A helical surface that mixes acidic side chains with greasy ones poses a double problem: a binder must cover the hydrophobic groups without stripping water from carboxylates and leaving them unpaired. The site on the cell division protein ZapA was of this kind, and the binder was a 124-residue nanobody. All structures and changes in binding described here were computed, and none was measured.

Target sequence: MAEVTVRVNNKPYTVGCADGQEGRVQELARLFDEHVEMVVGDVGSIGEVRLFLMAALLMIDEMQDLKVQLEEQQSATARMSAGAHEMERRAAFAITDAAERLEKLVADKA

Starting nanobody: QVQLQESGGGLVQAGGSLRLSCTVSGRTYGNRVMGWFRQAAGKGREFVAAMKWRSGRTYHTDSVKGRFTISKDSAKNTMYLQMNSLKPEDTAVYYCAHSLFLWALISGDDIANWGQGTQVTVSS

Computed backbone of the complex, before any changes:
Amino acid sequence: MAEVTVRVNNKPYTVGCADGQEGRVQELARLFDEHVEMVVGDVGSIGEVRLFLMAALLMIDEMQDLKVQLEEQQSATARMSAGAHEMERRAAFAITDAAERLEKLVADKA
Amino acid sequence: QVQLQESGGGLVQAGGSLRLSCTVSGRTYGNRVMGWFRQAAGKGREFVAAMKWRSGRTYHTDSVKGRFTISKDSAKNTMYLQMNSLKPEDTAVYYCAHSLFLWALISGDDIANWGQGTQVTVSS
């Protein structure tokens, strides 16, 4: 078990973490501090608890937007794949049909 | 503090087009929502369109859907409202605004920072 000190809104906080995770926790705190900075820039000083709550809400809102974007991309990819498979099936049928017609023509000449 | 400056208003005939600009200064964008409101003479401000800055998702009120397009230029910290097929009922002072959340912006009640407004007049 390790501890790391992070700085958010220019104040230190000690956070416990697994051994070897200190750098990851520092990076996550830096990212959180960016969201805290956005709240301070928009609404000014509002007290630490409310500030962190609003920063958390911004992060959750962003996460929900990313989920919607991911679902939209997955749906678009599925539609494109289905269209490509249908075109492949139609092409395969046309080739097979043409081959059968040619075989009949050759056989009749014989 | 964020400062907003609208521009691009003017007089145009019905069926014409205008592009409004809203330049943001003082702070960088982020996970903010920006949008446009309008206020016709004797009426309250009404929501027109909004955009989540990071994702680019847009929202339009029904009366302008298909005619107005909201967009951005992140390098210039500028939001645009392209208004096509303008009608006399689009005549209003147009304001840009920002908020942390879409629902707070659309309600219009908790918006602290408005621009000064730009007049759009559509003649018959």

Residues are numbered sequentially along each chain, with no antibody scheme. Each round mutated the parent, meaning the best nanobody so far. The first parent had no reliably modelled position on ZapA.

Gly30Ile/Ser55Arg, in round 1, was predicted to be tolerated, ranking about level with the parent. Arg55 in CDR2 lay against the target's Leu66, while Ile30 in CDR1 found no lasting partner. Neither was kept.

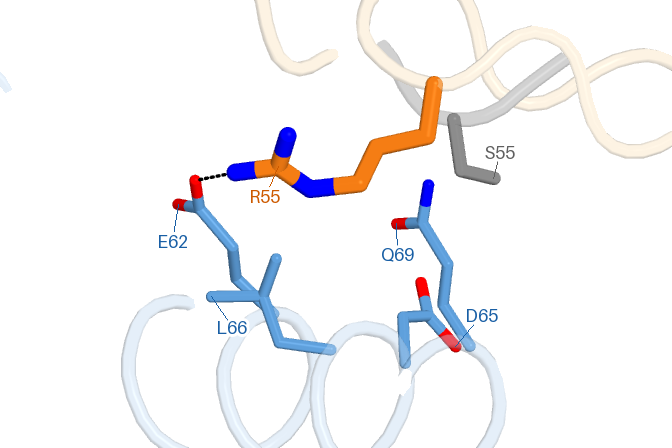
Ser55Arg is shown near ZapA's Glu62, Asp65, Leu66 and Gln69, with the old side chain gray, the new one orange and target residues blue. Throughout, dashed lines are the polar contacts of just the one model drawn; the text follows the consensus of the predictions, so the two can differ.

Round 2 tried Arg32Leu/Lys52Arg/Ala104Leu and left predicted binding essentially unchanged. With a mutation in each CDR, the nanobody still had no dependable placement, so no contacts could be assigned and the parent stayed.

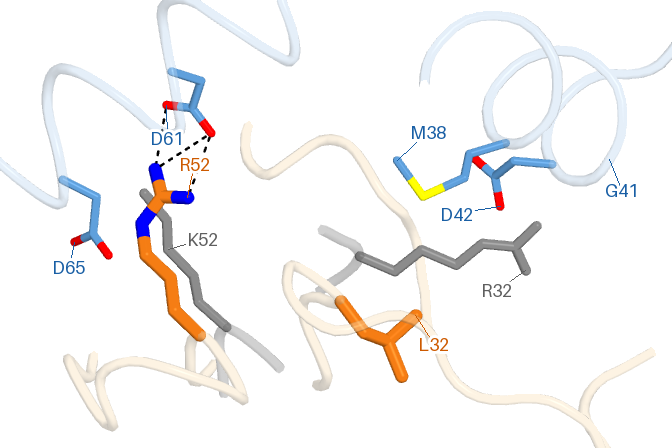
Lys52Arg and Arg32Leu are shown with the target's Met38, Asp42, Asp61 and Asp65.

Gly30Tyr/Lys52Asn ranked worse in round 3 and was dropped. It removed a positive charge from CDR2, plausibly a drawback against an acidic surface, but neither design docked convincingly enough for contacts to explain the result.

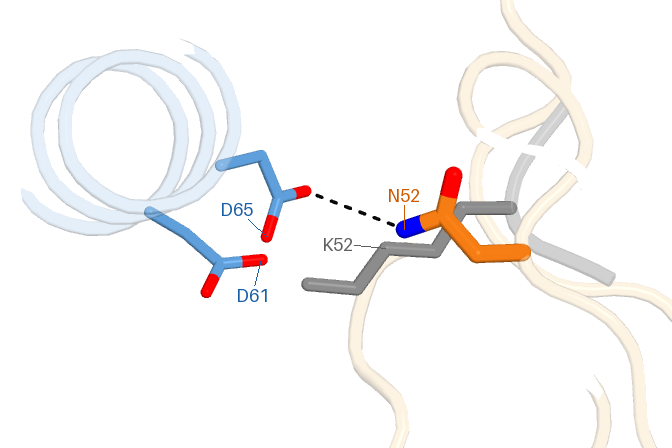
Lys52Asn is shown with the target's Asp61 and Asp65.

In round 4, Asn31Tyr/His98Arg made no real difference to predicted binding. An added aromatic ring in CDR1 and an added charge at the base of CDR3 left the placement unresolved, and the starting design remained the parent.

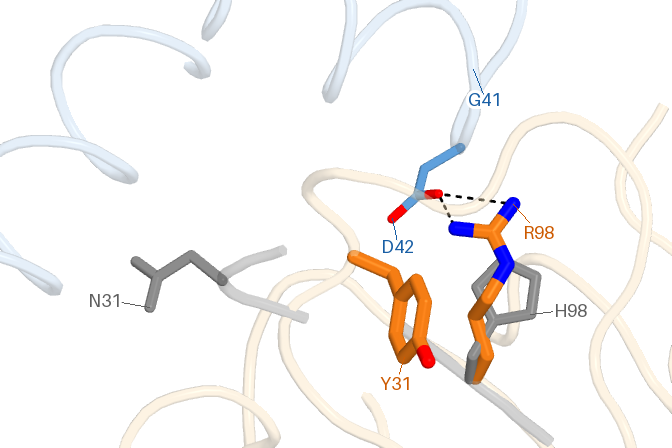
Asn31Tyr and His98Arg are shown near the target's Gly41 and Asp42, with the old binder laid onto the new pose.

Ser99Lys/Leu100Tyr, in round 5, was predicted to strengthen binding greatly. The nanobody now settled into a defined position. In CDR3, Lys99 rested on the target's Asp42 and hydrogen-bonded to its backbone. Tyr100 lay across ZapA's Met38, Asp42 and Leu58, and its own backbone hydrogen-bonded to Asp42. A broad ring beside a long cationic side chain would suit this meeting of greasy and acidic surface, though their shares could not be separated. This became the parent.

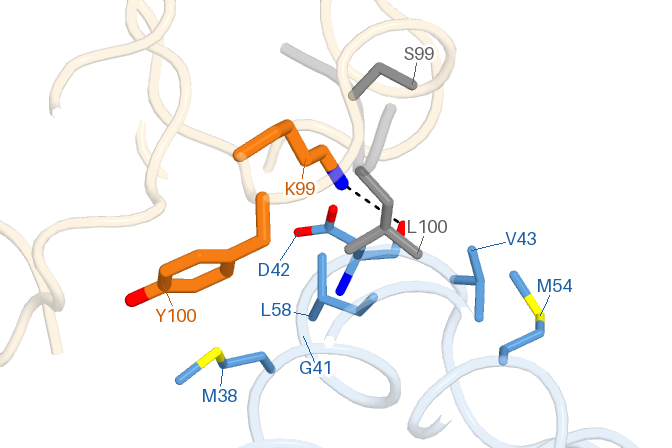
Leu100Tyr and Ser99Lys are shown with the target's Met38, Asp42, Met54 and Leu58.

Round 6 brought Tyr29Phe/Phe101Trp, which was predicted to impair binding severely. Tyr29 in CDR1 had covered the target's Glu34 and Met38, whereas Phe29 held no stable contact. Phe101 in CDR3 had nestled among ZapA's Val39, Asp42, Met54 and Leu58. Trp101 kept the backbone hydrogen bond to Asp42, but its ring met only Met54 and Leu57. The nanobody's Tyr100 also left Leu58, and its Trp103 left Met54, suggesting that the larger ring displaced the loop. The pair was discarded.

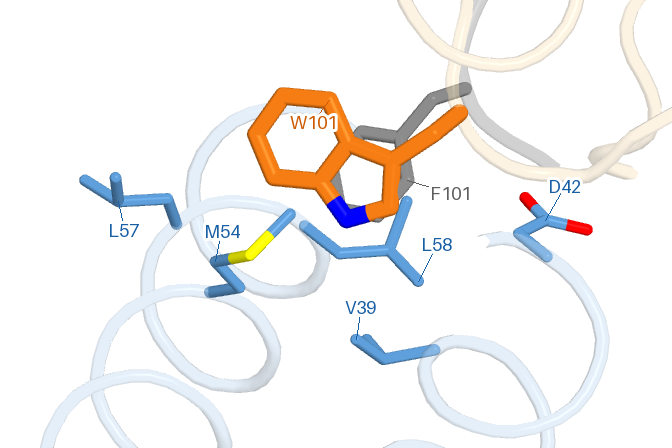
Phe101Trp is shown with the target's Val39, Asp42, Met54, Leu57 and Leu58.

Lys52Asp/Tyr100Leu ranked far worse in round 7. Lys52 had formed salt bridges with the target's Asp61 and Asp65, so an aspartate there would be expected to meet repulsion, while leucine removed the ring lying on ZapA's Met38 and Leu58. The variant could no longer be placed reliably, and the parent stayed.

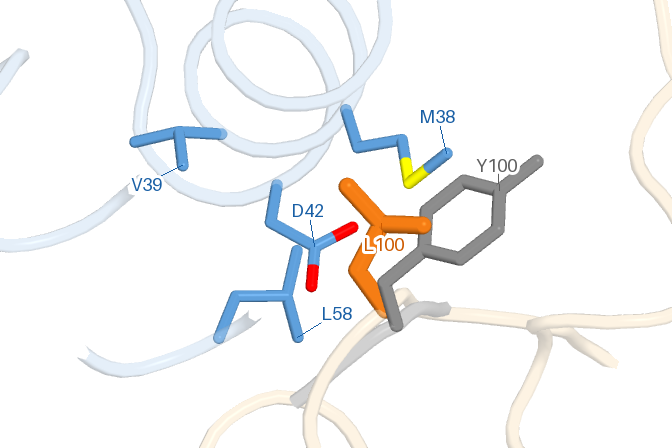
Tyr100Leu is shown with the target's Met38, Val39, Asp42 and Leu58, the variant laid onto the earlier design's pose.

In round 8, Ala104Phe/Asp110Glu was predicted to be advantageous. Ala104 in CDR3 had only grazed the target's Asp42, but Phe104 reached Val43 and Met54, while the nanobody's Trp103 gave up its contact with Met54. Position 110 stayed at the fringe with either acid. Extra hydrophobic burial by Phe104 was the likelier source of the gain, and both mutations passed into the new parent.

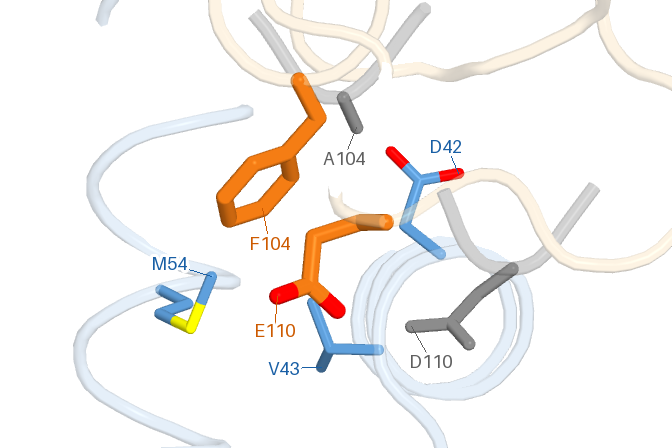
Ala104Phe and Asp110Glu are shown with the target's Asp42, Val43 and Met54.

Tyr29Arg/Asn31Trp/Arg54Tyr, in round 9, was predicted to be very damaging. Arg29 formed salt bridges with the target's Glu34 and Glu37, which the tyrosine ring had covered, and still touched Met38. Trp31 lay on ZapA's Glu62 and Leu66 but lost the asparagine's hydrogen bond to Glu62 and its contact with Met38. Tyr54 leaned on the target's Leu66 and Gln69, which Arg54 had only skimmed. The new contacts apparently could not replace the old fit around Met38 and Glu62, and the set was rejected.

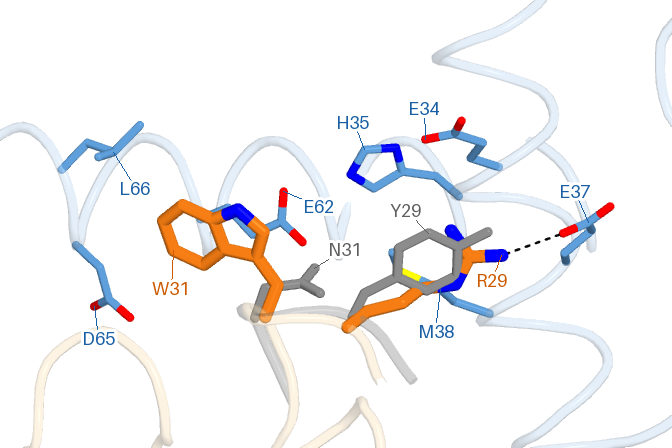
Tyr29Arg and Asn31Trp are shown with the target's Glu34, Glu37, Met38, Glu62 and Leu66.

Round 10 tested Tyr29Phe/Tyr100Asn, which was predicted to weaken binding sharply and left no trustworthy docking. Phe29 lacked the hydroxyl that could hydrogen-bond to the target's Glu37, and small, polar Asn100 was a poor chemical match for ZapA's Met38 and Leu58. The second change seemed the more drastic, but neither was isolated or kept.

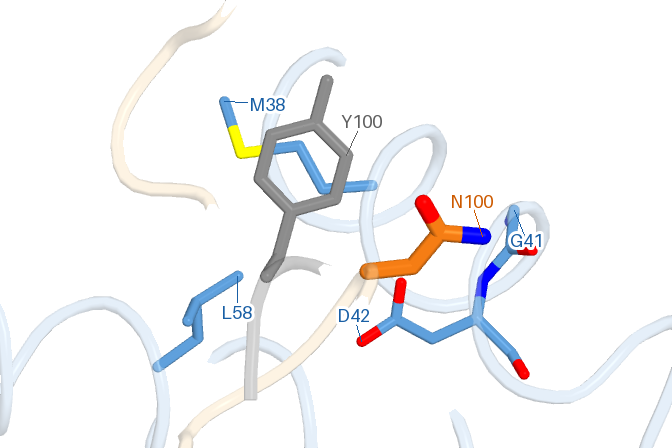
Tyr100Asn is shown with the target's Met38, Asp42 and Leu58, the variant laid onto the earlier design's pose.

Arg27Thr/Phe101Tyr/Phe104Leu ranked worse in round 11. Thr27 in CDR1 lost the arginine's salt bridge to the target's Glu37. Tyr101 gained a hydrogen bond to the backbone of ZapA's Met54 but no longer touched Val39, and Leu104 met Asp42 instead of Val43 and Met54. The added bond seemingly did not cover these losses, so the parent stood.

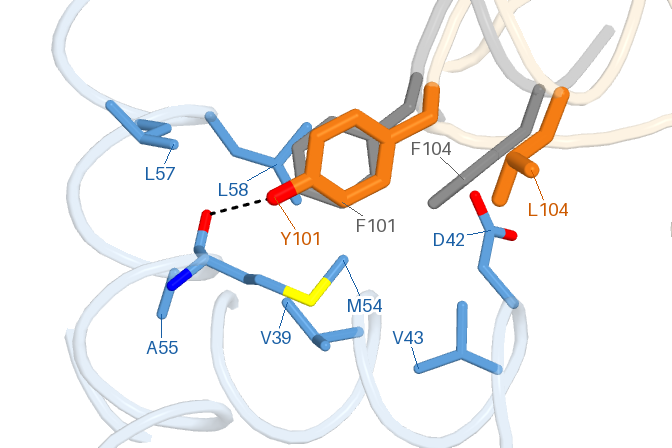
Phe101Tyr and Phe104Leu are shown with the target's Val39, Asp42, Val43, Met54 and Leu58.

For Arg27His/Lys99Trp, in round 12, predicted binding was much weaker, and the nanobody's position became uncertain. Histidine, short and mostly neutral, was unlikely to sustain the salt bridge to the target's Glu37, and tryptophan put a rigid bulk where lysine had reached the backbone of ZapA's Asp42. Either could have been responsible, and both were dropped.

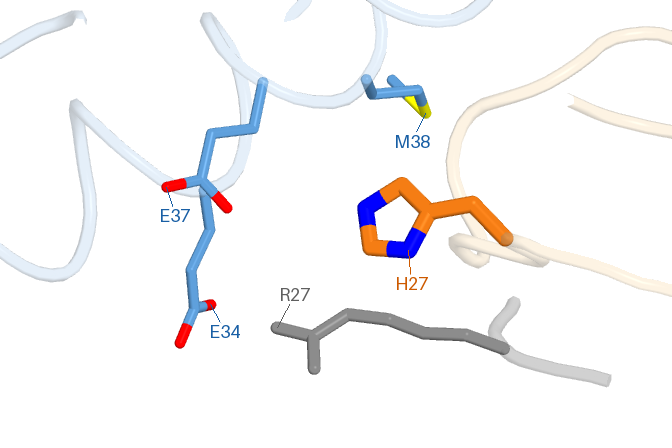
Arg27His is shown with the target's Glu34, Glu37 and Met38.

Round 13 combined Lys52Arg/Tyr100Leu and ranked far worse. Both new residues kept their predecessors' partners, so the local contacts did not explain the fall. Elsewhere, the nanobody's Ser55, Arg57 and Lys99 gained interactions with the target's Asp65, Val68 and Asp42, respectively. CDR1 loosened, however: Tyr29 lost ZapA's Glu34 and its hydrogen bond to Glu37, and Asn31 lost Met38. The ring at position 100 may have helped seat that loop. The parent was retained.

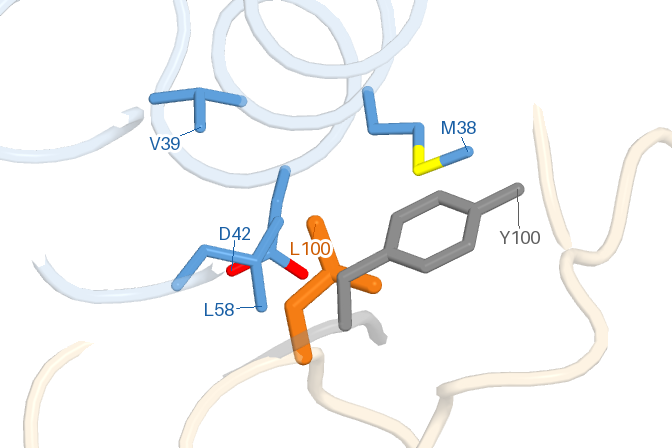
Tyr100Leu is shown with the target's Met38, Val39, Asp42 and Leu58.

Tyr29Asp/Ser55Gly was predicted to impair binding heavily in round 14. Asp29 put a negative charge near the target's Glu34 and Glu37 and merely brushed Met38, with which the nanobody's Asn31 also lost touch. Gly55 gave up most of the serine's contact with ZapA's Gln69. Repulsion and the missing ring were plausible causes, and the variant was set aside.

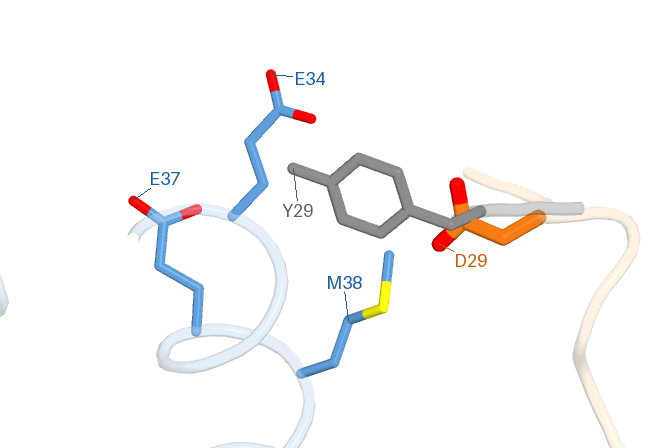
Tyr29Asp is shown with the target's Glu34, Glu37 and Met38.

In round 15, Tyr100Leu/Phe104Ile was predicted to do great damage. Leu100 again kept the tyrosine's partners, while Ile104 hardly reached the target's Val43 and Met54. Once more CDR1 slipped: Arg27 lost its salt bridge and Tyr29 its hydrogen bond to ZapA's Glu37, and Tyr29 came off Glu34. Seeing this twice with Leu100 supported an indirect role for Tyr100. Neither mutation was kept.

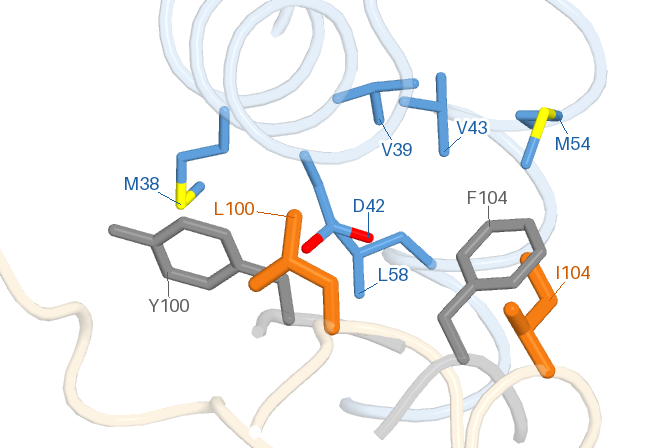
Tyr100Leu and Phe104Ile are shown with the target's Met38, Asp42, Val43, Met54 and Leu58.

Phe104Ser/Glu110Asp, in round 16, ranked worse and was not adopted. Ser104 abandoned the target's Val43 and Met54 and only skimmed Asp42, much as alanine had, while position 110 remained peripheral. This roughly mirrored round 8 and again pointed to the ring.

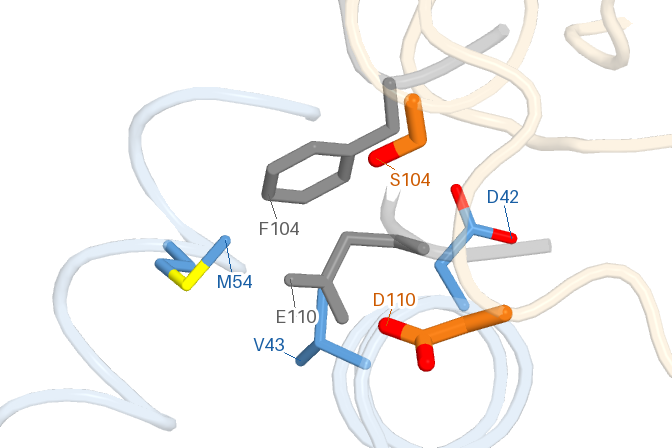
Phe104Ser and Glu110Asp are shown with the target's Asp42, Val43 and Met54.

Round 17 introduced Tyr29Phe/Gly30Arg/Lys52Arg, which was predicted to improve binding. Phe29 still covered the target's Glu34, Glu37 and Met38 without the hydrogen bond, so the hydroxyl appeared dispensable. Arg30 had no fixed partner, though its charge may have suited the acidic surface. Arg52 kept the salt bridges to ZapA's Asp61 and Asp65 and, as in round 13, the nanobody's Ser55 gained a hydrogen bond to Asp65 and its Arg57 a contact with Val68. No single mutation could be credited, and all three entered the new parent.

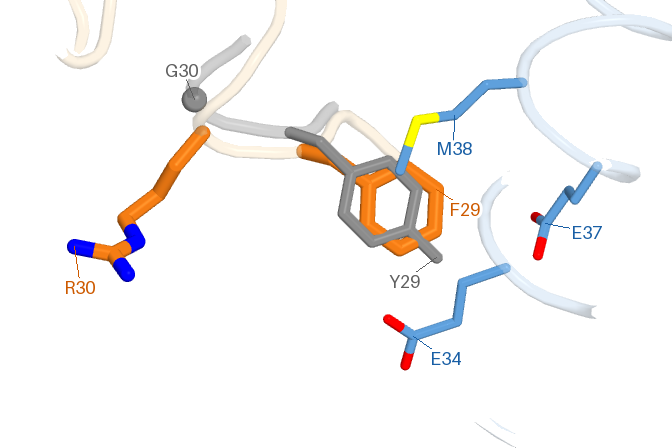
Tyr29Phe and Gly30Arg are shown with the target's Glu34, Glu37 and Met38.

Phe101Ile/Trp103Ser ranked far worse in round 18, with no credible docking left, and was rejected. Phe101 had sat among the target's Val39, Asp42, Met54 and Leu58, whereas Trp103 had only a glancing contact with Asp61. Isoleucine probably underfilled that hollow, although the tryptophan may also have supported the loop's shape.

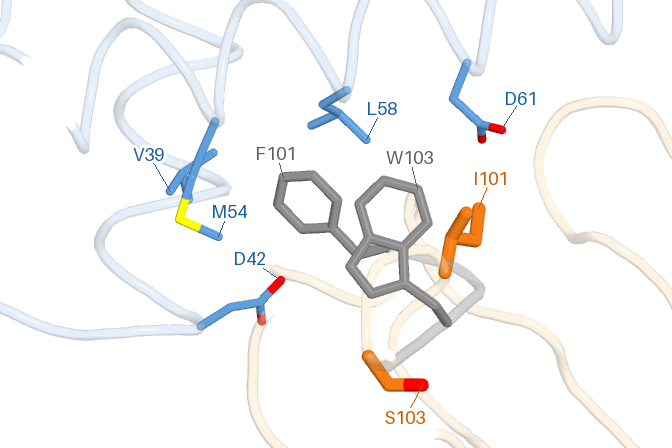
Phe101Ile and Trp103Ser are shown with the target's Val39, Asp42, Met54, Leu58 and Asp61.

The best design was the round 17 parent, carrying Tyr29Phe/Gly30Arg/Lys52Arg/Ser99Lys/Leu100Tyr/Ala104Phe/Asp110Glu. It ranked far better than the start and had a confidently modelled interface.

Final nanobody: QVQLQESGGGLVQAGGSLRLSCTVSGRTFRNRVMGWFRQAAGKGREFVAAMRWRSGRTYHTDSVKGRFTISKDSAKNTMYLQMNSLKPEDTAVYYCAHKYFLWFLISGDEIANWGQGTQVTVSS

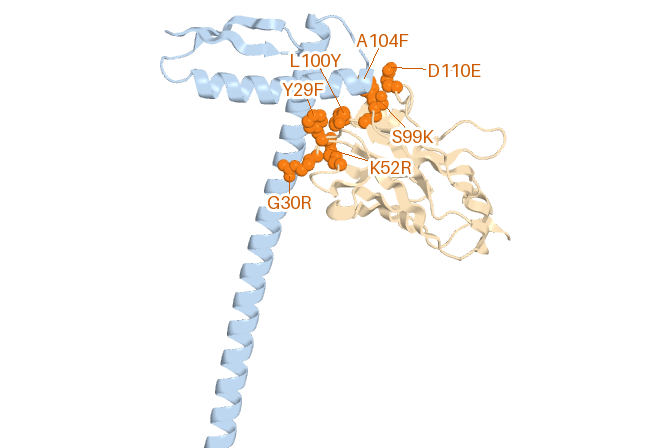
The whole final complex is shown with ZapA pale blue, the nanobody pale orange and side chains that differ from the start as orange spheres.

Overall, the predictions favored an aromatic CDR3 core flanked by positive charge. The nanobody's Tyr100, Phe101 and Phe104 covered ZapA's Met38, Val39, Val43, Met54 and Leu58, while Lys99 and the backbone of residues 100 and 101 held the target's Asp42. In CDR1, they favored a ring at position 29 over ZapA's Glu34, Glu37 and Met38, with Arg27 pairing with Glu37 and Asn31 hydrogen-bonding to Glu62. In CDR2, Arg52, Arg54 and Arg57 paired with the target's Asp61, Glu62, Asp65 and Glu72, supported by Ser55.

The predictions disfavored acids at nanobody positions 29 and 52, loss of the basic residues at 27 and 99, non-aromatic replacements for the CDR3 rings, and anything tried in place of phenylalanine at 101. Because every round changed several residues, these preferences were inferences from combinations.